Engineer: The target is a PqqD family protein from an unclassified Sphingomonas, with this sequence: MSDKVYRASEGVIFSEVEGETILLDTDSDKAFGLDAVAAHIWGLLQGDGKTRAQLIDAITQFYAVDRQLAGNDLDTLLDHLVDKKLVVCQLS

The starting antibody Fv, numbered sequentially along its heavy chain (HC) and light chain (LC), is: VH: EVQLVQSGAEVKKPGDSLKISCKGSGYNFTNFILGWVRQKPGKGLEWMGIIFTRLSKQRYSPSSLGQVSISVDKSISTAYLQWSSLKASDTAMYYCARGQLFAIGESLSYAFDYWGQGTLVTVSS VL: QSVLTQPPSVSAAPGQKVTISCSGSNSNIGGSSVSWYQQLPETAPKLLIYENNKRPSGIPDRFSGSKSGTSATLGITGLQTGDEADYYCGTYDPSLKVYVFGTGTKVTVL

Folding the sequences together gives this model.
Amino acid sequence: MSDKVYRASEGVIFSEVEGETILLDTDSDKAFGLDAVAAHIWGLLQGDGKTRAQLIDAITQFYAVDRQLAGNDLDTLLDHLVDKKLVVCQLS
Amino acid sequence: EVQLVQSGAEVKKPGDSLKISCKGSGYNFTNFILGWVRQKPGKGLEWMGIIFTRLSKQRYSPSSLGQVSISVDKSISTAYLQWSSLKASDTAMYYCARGQLFAIGESLSYAFDYWGQGTLVTVSS
Amino acid sequence: QSVLTQPPSVSAAPGQKVTISCSGSNSNIGGSSVSWYQQLPETAPKLLIYENNKRPSGIPDRFSGSKSGTSATLGITGLQTGDEADYYCGTYDPSLKVYVFGTGTKVTVL
Repeated sequence: MSDKVYRASEGVIFSEVEGETILLDTDSDKAFGLDAVAAHIWGLLQGDGKTRAQLIDAITQFYAVDRQLAGNDLDTLLDHLVDKKLVVCQLS
Repeated sequence: EVQLVQSGAEVKKPGDSLKISCKGSGYNFTNFILGWVRQKPGKGLEWMGIIFTRLSKQRYSPSSLGQVSISVDKSISTAYLQWSSLKASDTAMYYCARGQLFAIGESLSYAFDYWGQGTLVTVSS
Repeated sequence: QSVLTQPPSVSAAPGQKVTISCSGSNSNIGGSSVSWYQQLPETAPKLLIYENNKRPSGIPDRFSGSKSGTSATLGITGLQTGDEADYYCGTYDPSLKVYVFGTGTKVTVL
């Protein structure tokens, strides 16, 4: 099974204000707020990106959460970010 | 403490090149945009452009496009405004300003929350 | 071209209230939020109001802002001699991807 790699889109910048993260797509001028967990995951998607498995590993090492629950919540978040074109996904 | 410190005043002649600087400190430089605003003698504020410092991506006002260059050196938290050939009409006070991003719904907005002290550029023959 | 129009000047006695209008369009004020900047004589501008009506830390509550439709208003109550300055509205125009300052208003304390 080929692993999908998720990473932040090239034209997206972010700003942190009082624990909130705001993403901006500089091409569309659309802006999106992230909660603390989503902002942490966004940090992991910088650079070369991560696979789903790598993201779940990082989440479960940082938070005391069940691996299955973390995977389900992660999938929901990643689907939203890909739909908004803030994250890209490609086969490795 | 957030600070923006600009390079000193310049006296130039038409046709001269010039590069002025704006150094930011006391904040994460790449988390904010950096704008340039000019003020001609006795006139109001005129937005010239911004740079998205993390991406080194510029936007210019129509009057500044092709007339000046905005750039950054992220390693020293410094933005630049540069002319290849000054005109007498470029005589002005030039301010750099930090732009804080925010969202209105899903639309970008920003405001300039900290300003440099200004660099007076005088261009006369 | 995007333009924000302000009255050239307003004046009042100490302790009184002044208001400064900022008139724009659907593409700028109507589609974004308004900020206000104070420029004291011989100084750099300072952010006074952002997001239509919010004050940065250290700005007293006698400064207030509002927006309605394509117009915005800065209010200054309890006018003091230290309020003598030029005041500029500003907004982002998302359709043109430019920032626009207003024409500026000089406040004189009589």

Analyst: All structures and changes in binding here are computed predictions, unconfirmed by measurement.

Engineer: What does HC L101R/L108F do in CDR-H3?

Analyst: The mutant is predicted to bind far more weakly. Both leucines originally rest against target L24, and HC L108 also meets target D29 through packing and a backbone hydrogen bond. Larger side chains may crowd this patch, but the mutant's placement is too uncertain to tell.

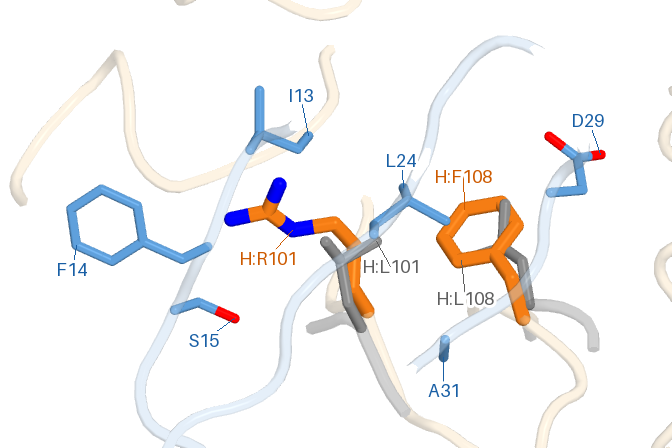
HC L101R/L108F is shown near target L24 and D29, with old side chains gray, new ones orange and target residues blue. In every panel, a dashed line is a polar contact in that particular model; the description keeps to bonds found in a majority of the models.

Engineer: What about HC F102G/E106D, in the same loop?

Analyst: Predicted binding is essentially unchanged. HC F102 only grazes the target, as does glycine. The shorter acid at HC 106 keeps its backbone hydrogen bond to target A31, loses packing on F32 and switches its salt bridge from K84 to K30. The starting design stays.

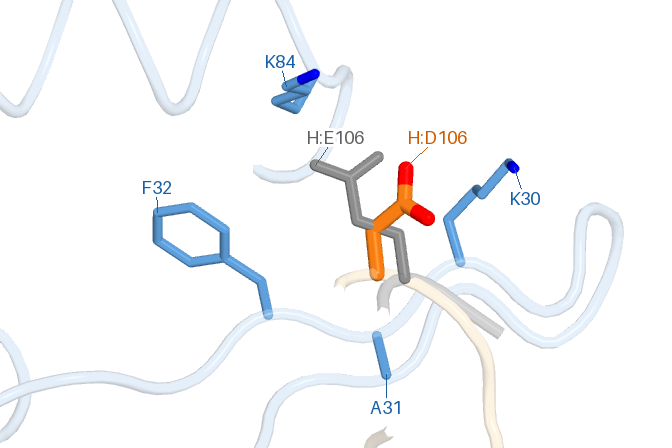
HC E106D is shown with target K30, A31, F32 and K84.

Engineer: And HC Q100M/E106D?

Analyst: The modelled interaction again holds about level. HC Q100, also in CDR-H3, merely brushes target V17, and methionine finds no lasting contact. The aspartate again pairs with target K30, which may make up for losing K84. Neither replacement is kept.

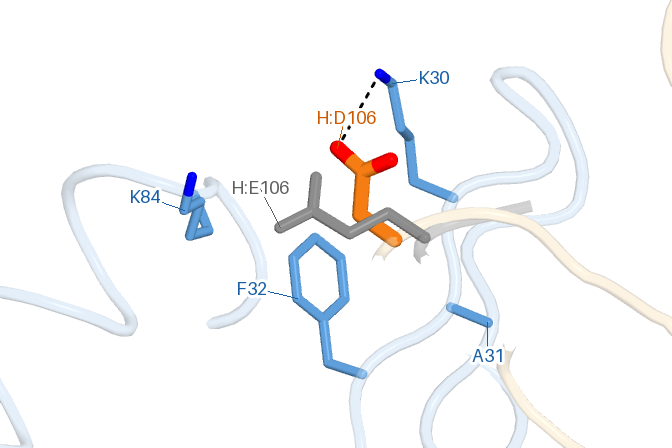
HC E106D appears among target K30, A31, F32 and K84.

Engineer: How does HC L55V with LC Y92F compare?

Analyst: It is about equal by the score, so nothing is adopted. In CDR-H2, valine still touches target G11 but no longer reaches I13. In CDR-L3, phenylalanine lacks the hydroxyl that bonded to target D29, and HC N31 also loses its bond to target S15. The contacts don't explain why these losses cost so little.

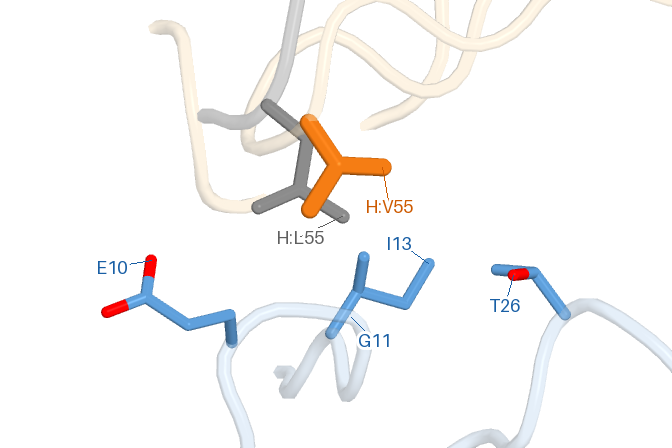
HC L55V is shown beside target G11 and I13.

Engineer: What happens with HC N31R/R59L?

Analyst: This is predicted to destabilize the complex greatly, and no reliable binding geometry emerges. HC N31 in CDR-H1 normally makes a backbone hydrogen bond to target S15. HC R59 in CDR-H2 bonds to the target's T26 backbone and pairs with D29. Leucine's side chain can do neither, though either replacement could be responsible.

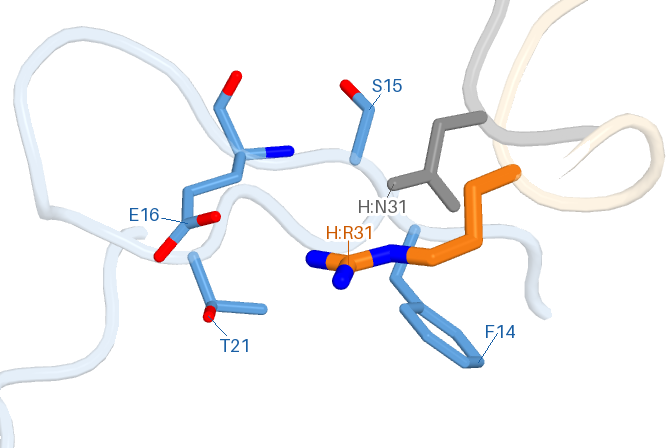
HC N31R is shown near target F14, S15 and E16.

Engineer: And HC R54Q with LC K97R?

Analyst: This mutant is predicted to bind much more tightly and becomes the best design so far. In CDR-H2, glutamine keeps the packing on target I13 and F14 and adds a hydrogen bond to the F14 backbone. In CDR-L3, arginine keeps the bond to the target's D27 backbone but loses packing on D29. A neutral amide plausibly suits the target's strand backbone, although the two replacements' contributions can't be separated.

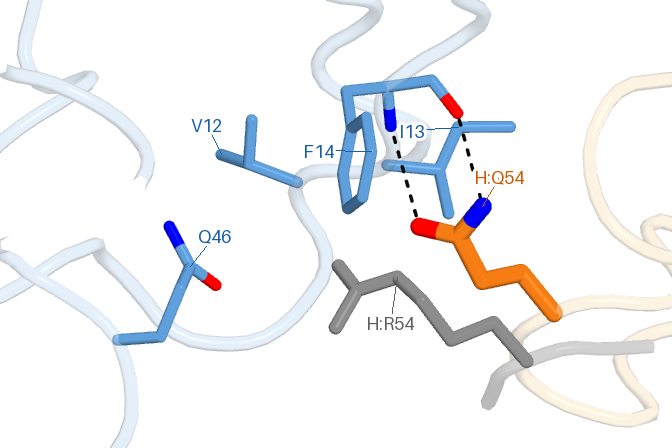
HC R54Q is shown alongside target V12, I13 and F14.

Engineer: On that background, what does HC L55S/L108R do?

Analyst: The modelled interaction gets weaker, so both are dropped. Serine gives up most of the leucine's packing on target G11 and I13. HC R108 gains a salt bridge to target D29 in place of a backbone bond, but HC R59 loses its own bridge there, suggesting that the arginines compete.

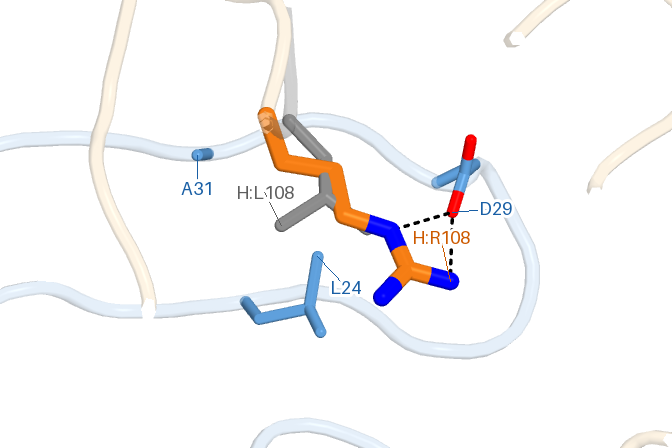
HC L108R is shown with target L24, D29 and A31.

Engineer: What about HC F52L/K57R in CDR-H2?

Analyst: The pair is predicted to stabilize the complex and joins the best design so far. Leucine still packs on target I13 and T26, though not L24, while arginine retains the hydrogen bond to T26 and salt bridge to D27. CDR-H3 contacts shift too: HC E106 adds a bridge to target K30, HC L108 moves from target D29 to A31, and HC L101 leaves target L24. The gain may come from this resettling.

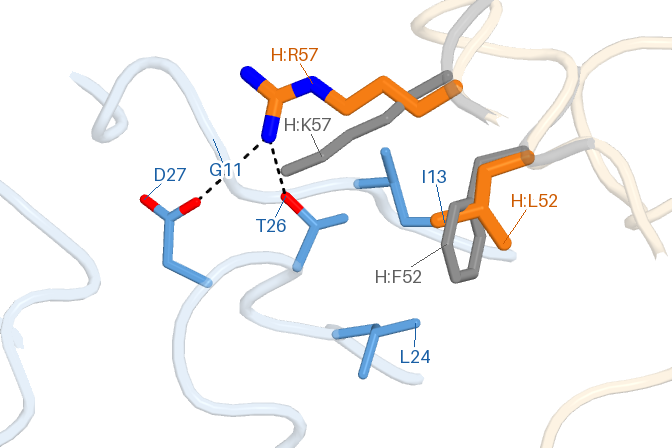
HC F52L/K57R is shown near target I13, L24, T26 and D27.

Engineer: How does HC N31S/E106D fare from there?

Analyst: It is inferior by the score. HC N31 now also packs on target S15 and E16 and bonds to the E16 backbone, whereas serine keeps only the S15 bond. HC E106 now reaches both target K30 and K84, so shortening it forfeits K84 and F32 without adding a new salt bridge. Either loss could matter.

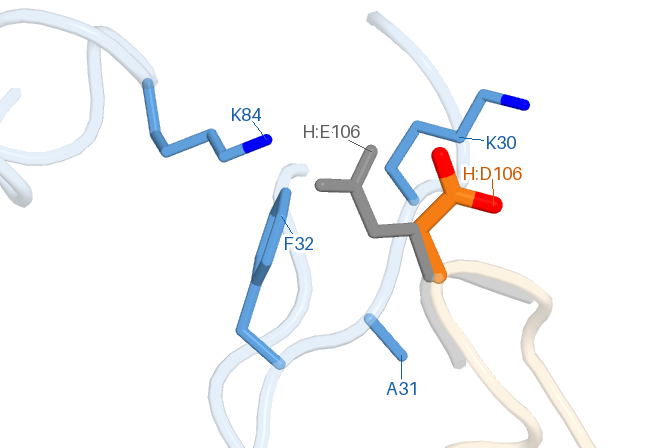
HC E106D is drawn with target K30, A31, F32 and K84.

Engineer: And HC L52V/F102L?

Analyst: Much weaker binding is predicted. Valine still touches target I13 and T26, and HC 102 stays peripheral, so the direct contacts explain little. Elsewhere, HC E106 loses target K30, while HC L101 and L108 return to their earlier contacts. The smaller side chains may support the loops differently.

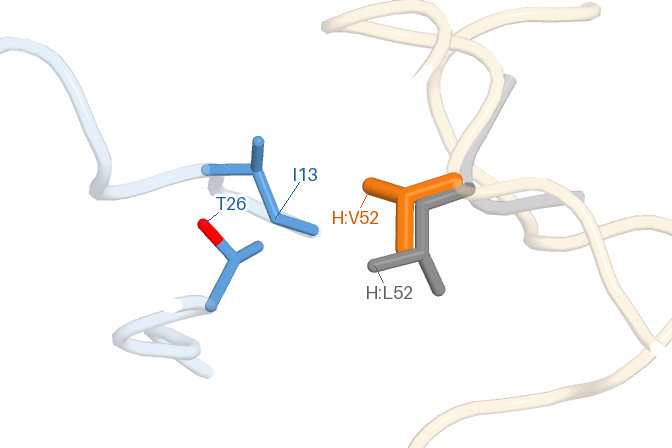
HC L52V is shown against target I13 and T26.

Engineer: What comes of HC Q54L with LC R97V?

Analyst: The modelled interaction gets far weaker, with no dependable arrangement of the complex. In the best design so far, HC Q54 bonds to the target's F14 backbone, and LC R97 now bonds to those of D27 and S28 while packing on D29. Hydrocarbon side chains cannot supply those hydrogen bonds, a likely cause.

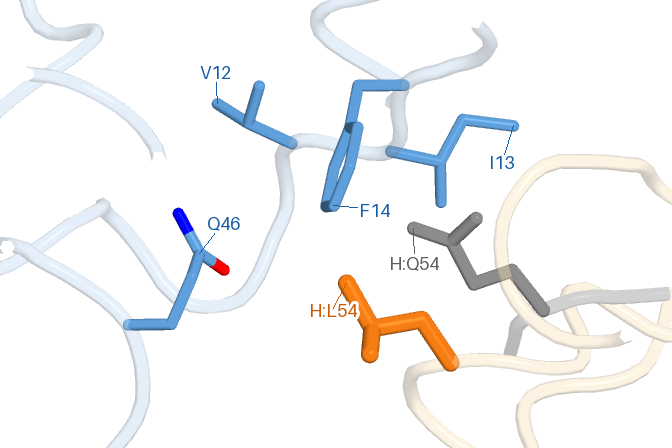
HC Q54L is shown near target V12, I13 and F14.

Engineer: What about HC N31K/E106W?

Analyst: The prediction is a strongly destabilized complex, with its geometry unresolved. Tryptophan removes the charge that paired with target K30 and K84 and adds bulk near F32. Lysine replaces the compact amide beside target S15 and E16. Either could disrupt the fit.

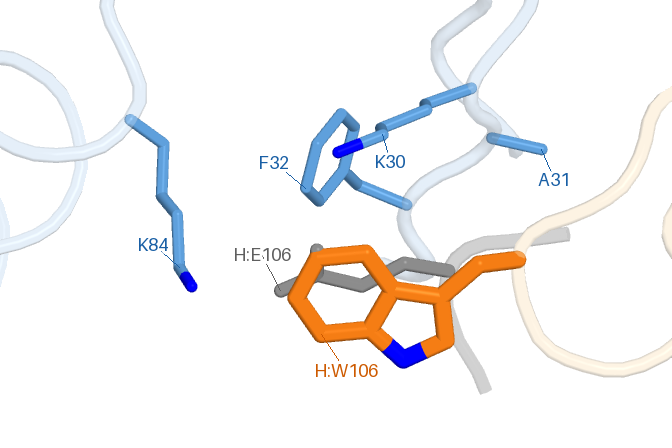
HC E106W is shown with target K30, A31, F32 and K84.

Engineer: And HC L101S with LC R97V?

Analyst: It is far inferior by the score, and its position on the target is uncertain. Serine removes the nonpolar side chain now resting on target I22, while valine cannot donate side-chain hydrogen bonds to the target's D27–S28 backbone. Both mutants carrying LC R97V fare badly, which casts suspicion on it without isolating it.

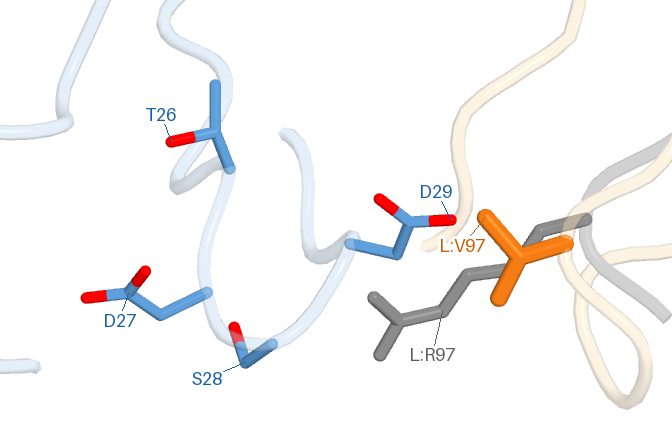
LC R97V is shown beside target D27, S28 and D29.

Engineer: What does HC R57S/R59K do?

Analyst: It is predicted to bind more weakly. Neither new residue holds a stable contact, so the hydrogen bond to target T26 and the salt bridges to D27 and D29 disappear. Lysine preserves the charge at HC 59, so arginine's reach or shape may matter too.

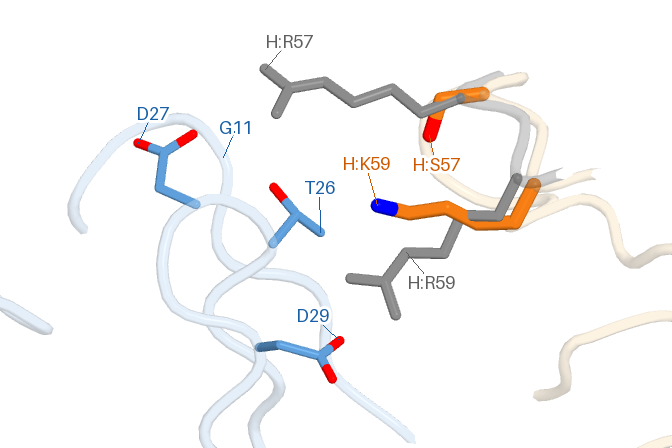
HC R57S/R59K is shown near target T26, D27 and D29.

Engineer: How about HC N31S with LC R97K?

Analyst: The modelled interaction weakens. Serine again loses the contacts with target E16. Lysine still packs on target D29 but drops the bonds to the D27 and S28 backbone, which arginine's branched tip is probably better able to span.

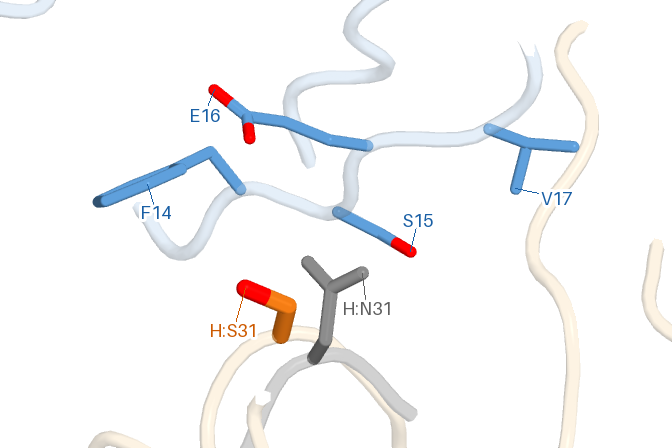
HC N31S is shown alongside target S15, E16 and V17.

Engineer: And HC A103I with LC R97K?

Analyst: This is predicted to destabilize the complex substantially. In CDR-H3, isoleucine touches the same target residues as alanine, I22, A31 and F32, but HC E106 loses target F32 and HC L108 loses target A31. The extra bulk may displace these neighbours. The lysine also misses the target's S28 backbone, so the cause may be shared.

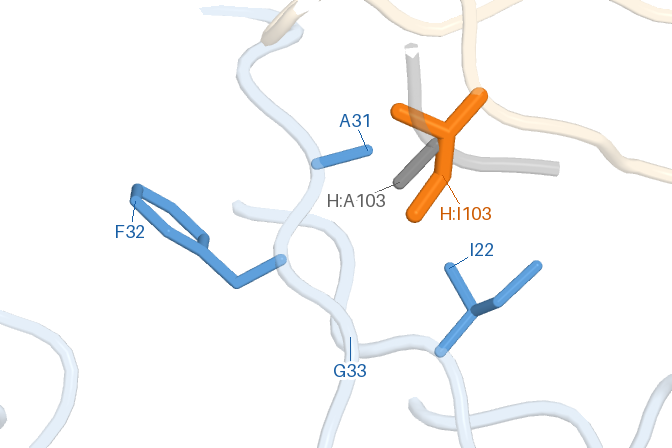
HC A103I is shown among target I22, A31 and F32.

Engineer: What happens with HC L108R and LC P94I?

Analyst: The mutant is predicted to bind much more weakly. HC R108 trades packing on target A31 for a salt bridge to D29. LC R97 also pairs with that aspartate, while HC R59 again loses it, so positive charges may be crowding. LC 94 in CDR-L3 only skims target D29 either way, though losing proline could loosen that loop.

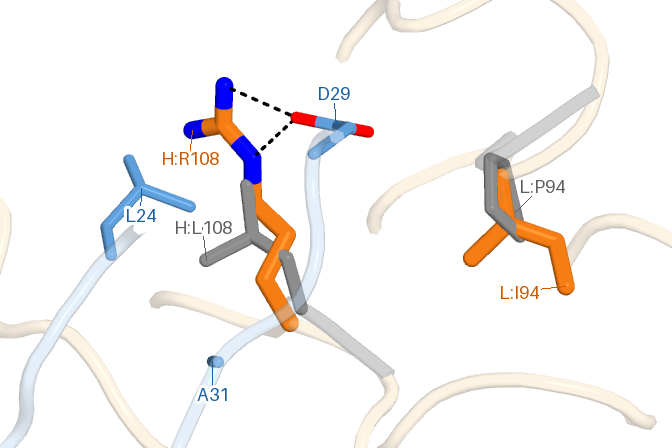
HC L108R and LC P94I are shown near target L24, D29 and A31.

Engineer: And HC R57K/L108F?

Analyst: It is inferior by the score. Lysine keeps the bonds to target T26 and D27. Phenylalanine still packs on target L24 but swaps A31 for D29, while HC A103 loses target A31 and F32, and HC F32 loses target V17. The ring may wedge the surfaces apart, though its effect isn't isolated.

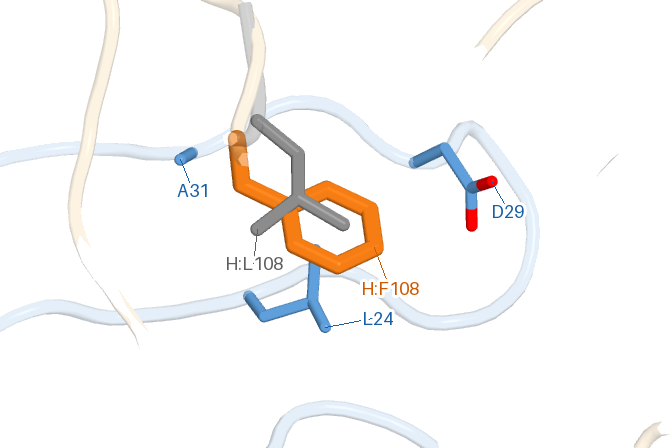
HC L108F is shown with target L24, D29 and A31.

Engineer: Which design is best overall?

Analyst: The one carrying HC F52L/R54Q/K57R and LC K97R. It is predicted to bind far more tightly than the starting design, with a confidently modelled interface. Its sequence is: VH: EVQLVQSGAEVKKPGDSLKISCKGSGYNFTNFILGWVRQKPGKGLEWMGIILTQLSRQRYSPSSLGQVSISVDKSISTAYLQWSSLKASDTAMYYCARGQLFAIGESLSYAFDYWGQGTLVTVSS VL: QSVLTQPPSVSAAPGQKVTISCSGSNSNIGGSSVSWYQQLPETAPKLLIYENNKRPSGIPDRFSGSKSGTSATLGITGLQTGDEADYYCGTYDPSLRVYVFGTGTKVTVL

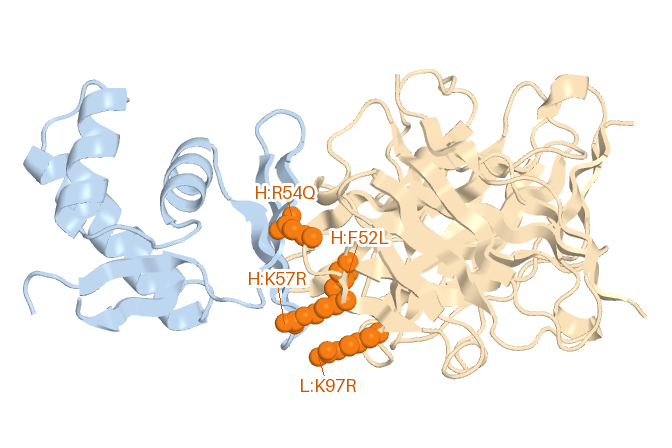
The whole final complex is shown with the target pale blue, the binder pale orange and side chains that differ from the start as orange spheres.

Engineer: What does this target want from a binder?

Analyst: The predictions favor modestly sized nonpolar residues against its strands: leucines at HC 52 and 55 around target I13, leucines at HC 101 and 108 on target I22 and L24, and alanine at HC 103 near target A31 and F32. Amides at HC 31 and 54 suit the target's F14–E16 backbone. The target's acidic T26–D29 loop is best met by arginines at HC 57, HC 59 and LC 97, while glutamate at HC 106 reaches both target K30 and K84.

The predictions disfavor bulk at HC 103, 106 and 108, another arginine crowding target D29, long basic residues at HC 31, and nonpolar replacements at HC 54, HC 59 or LC 97. Because the replacements all come in pairs, these preferences for individual positions remain inferences.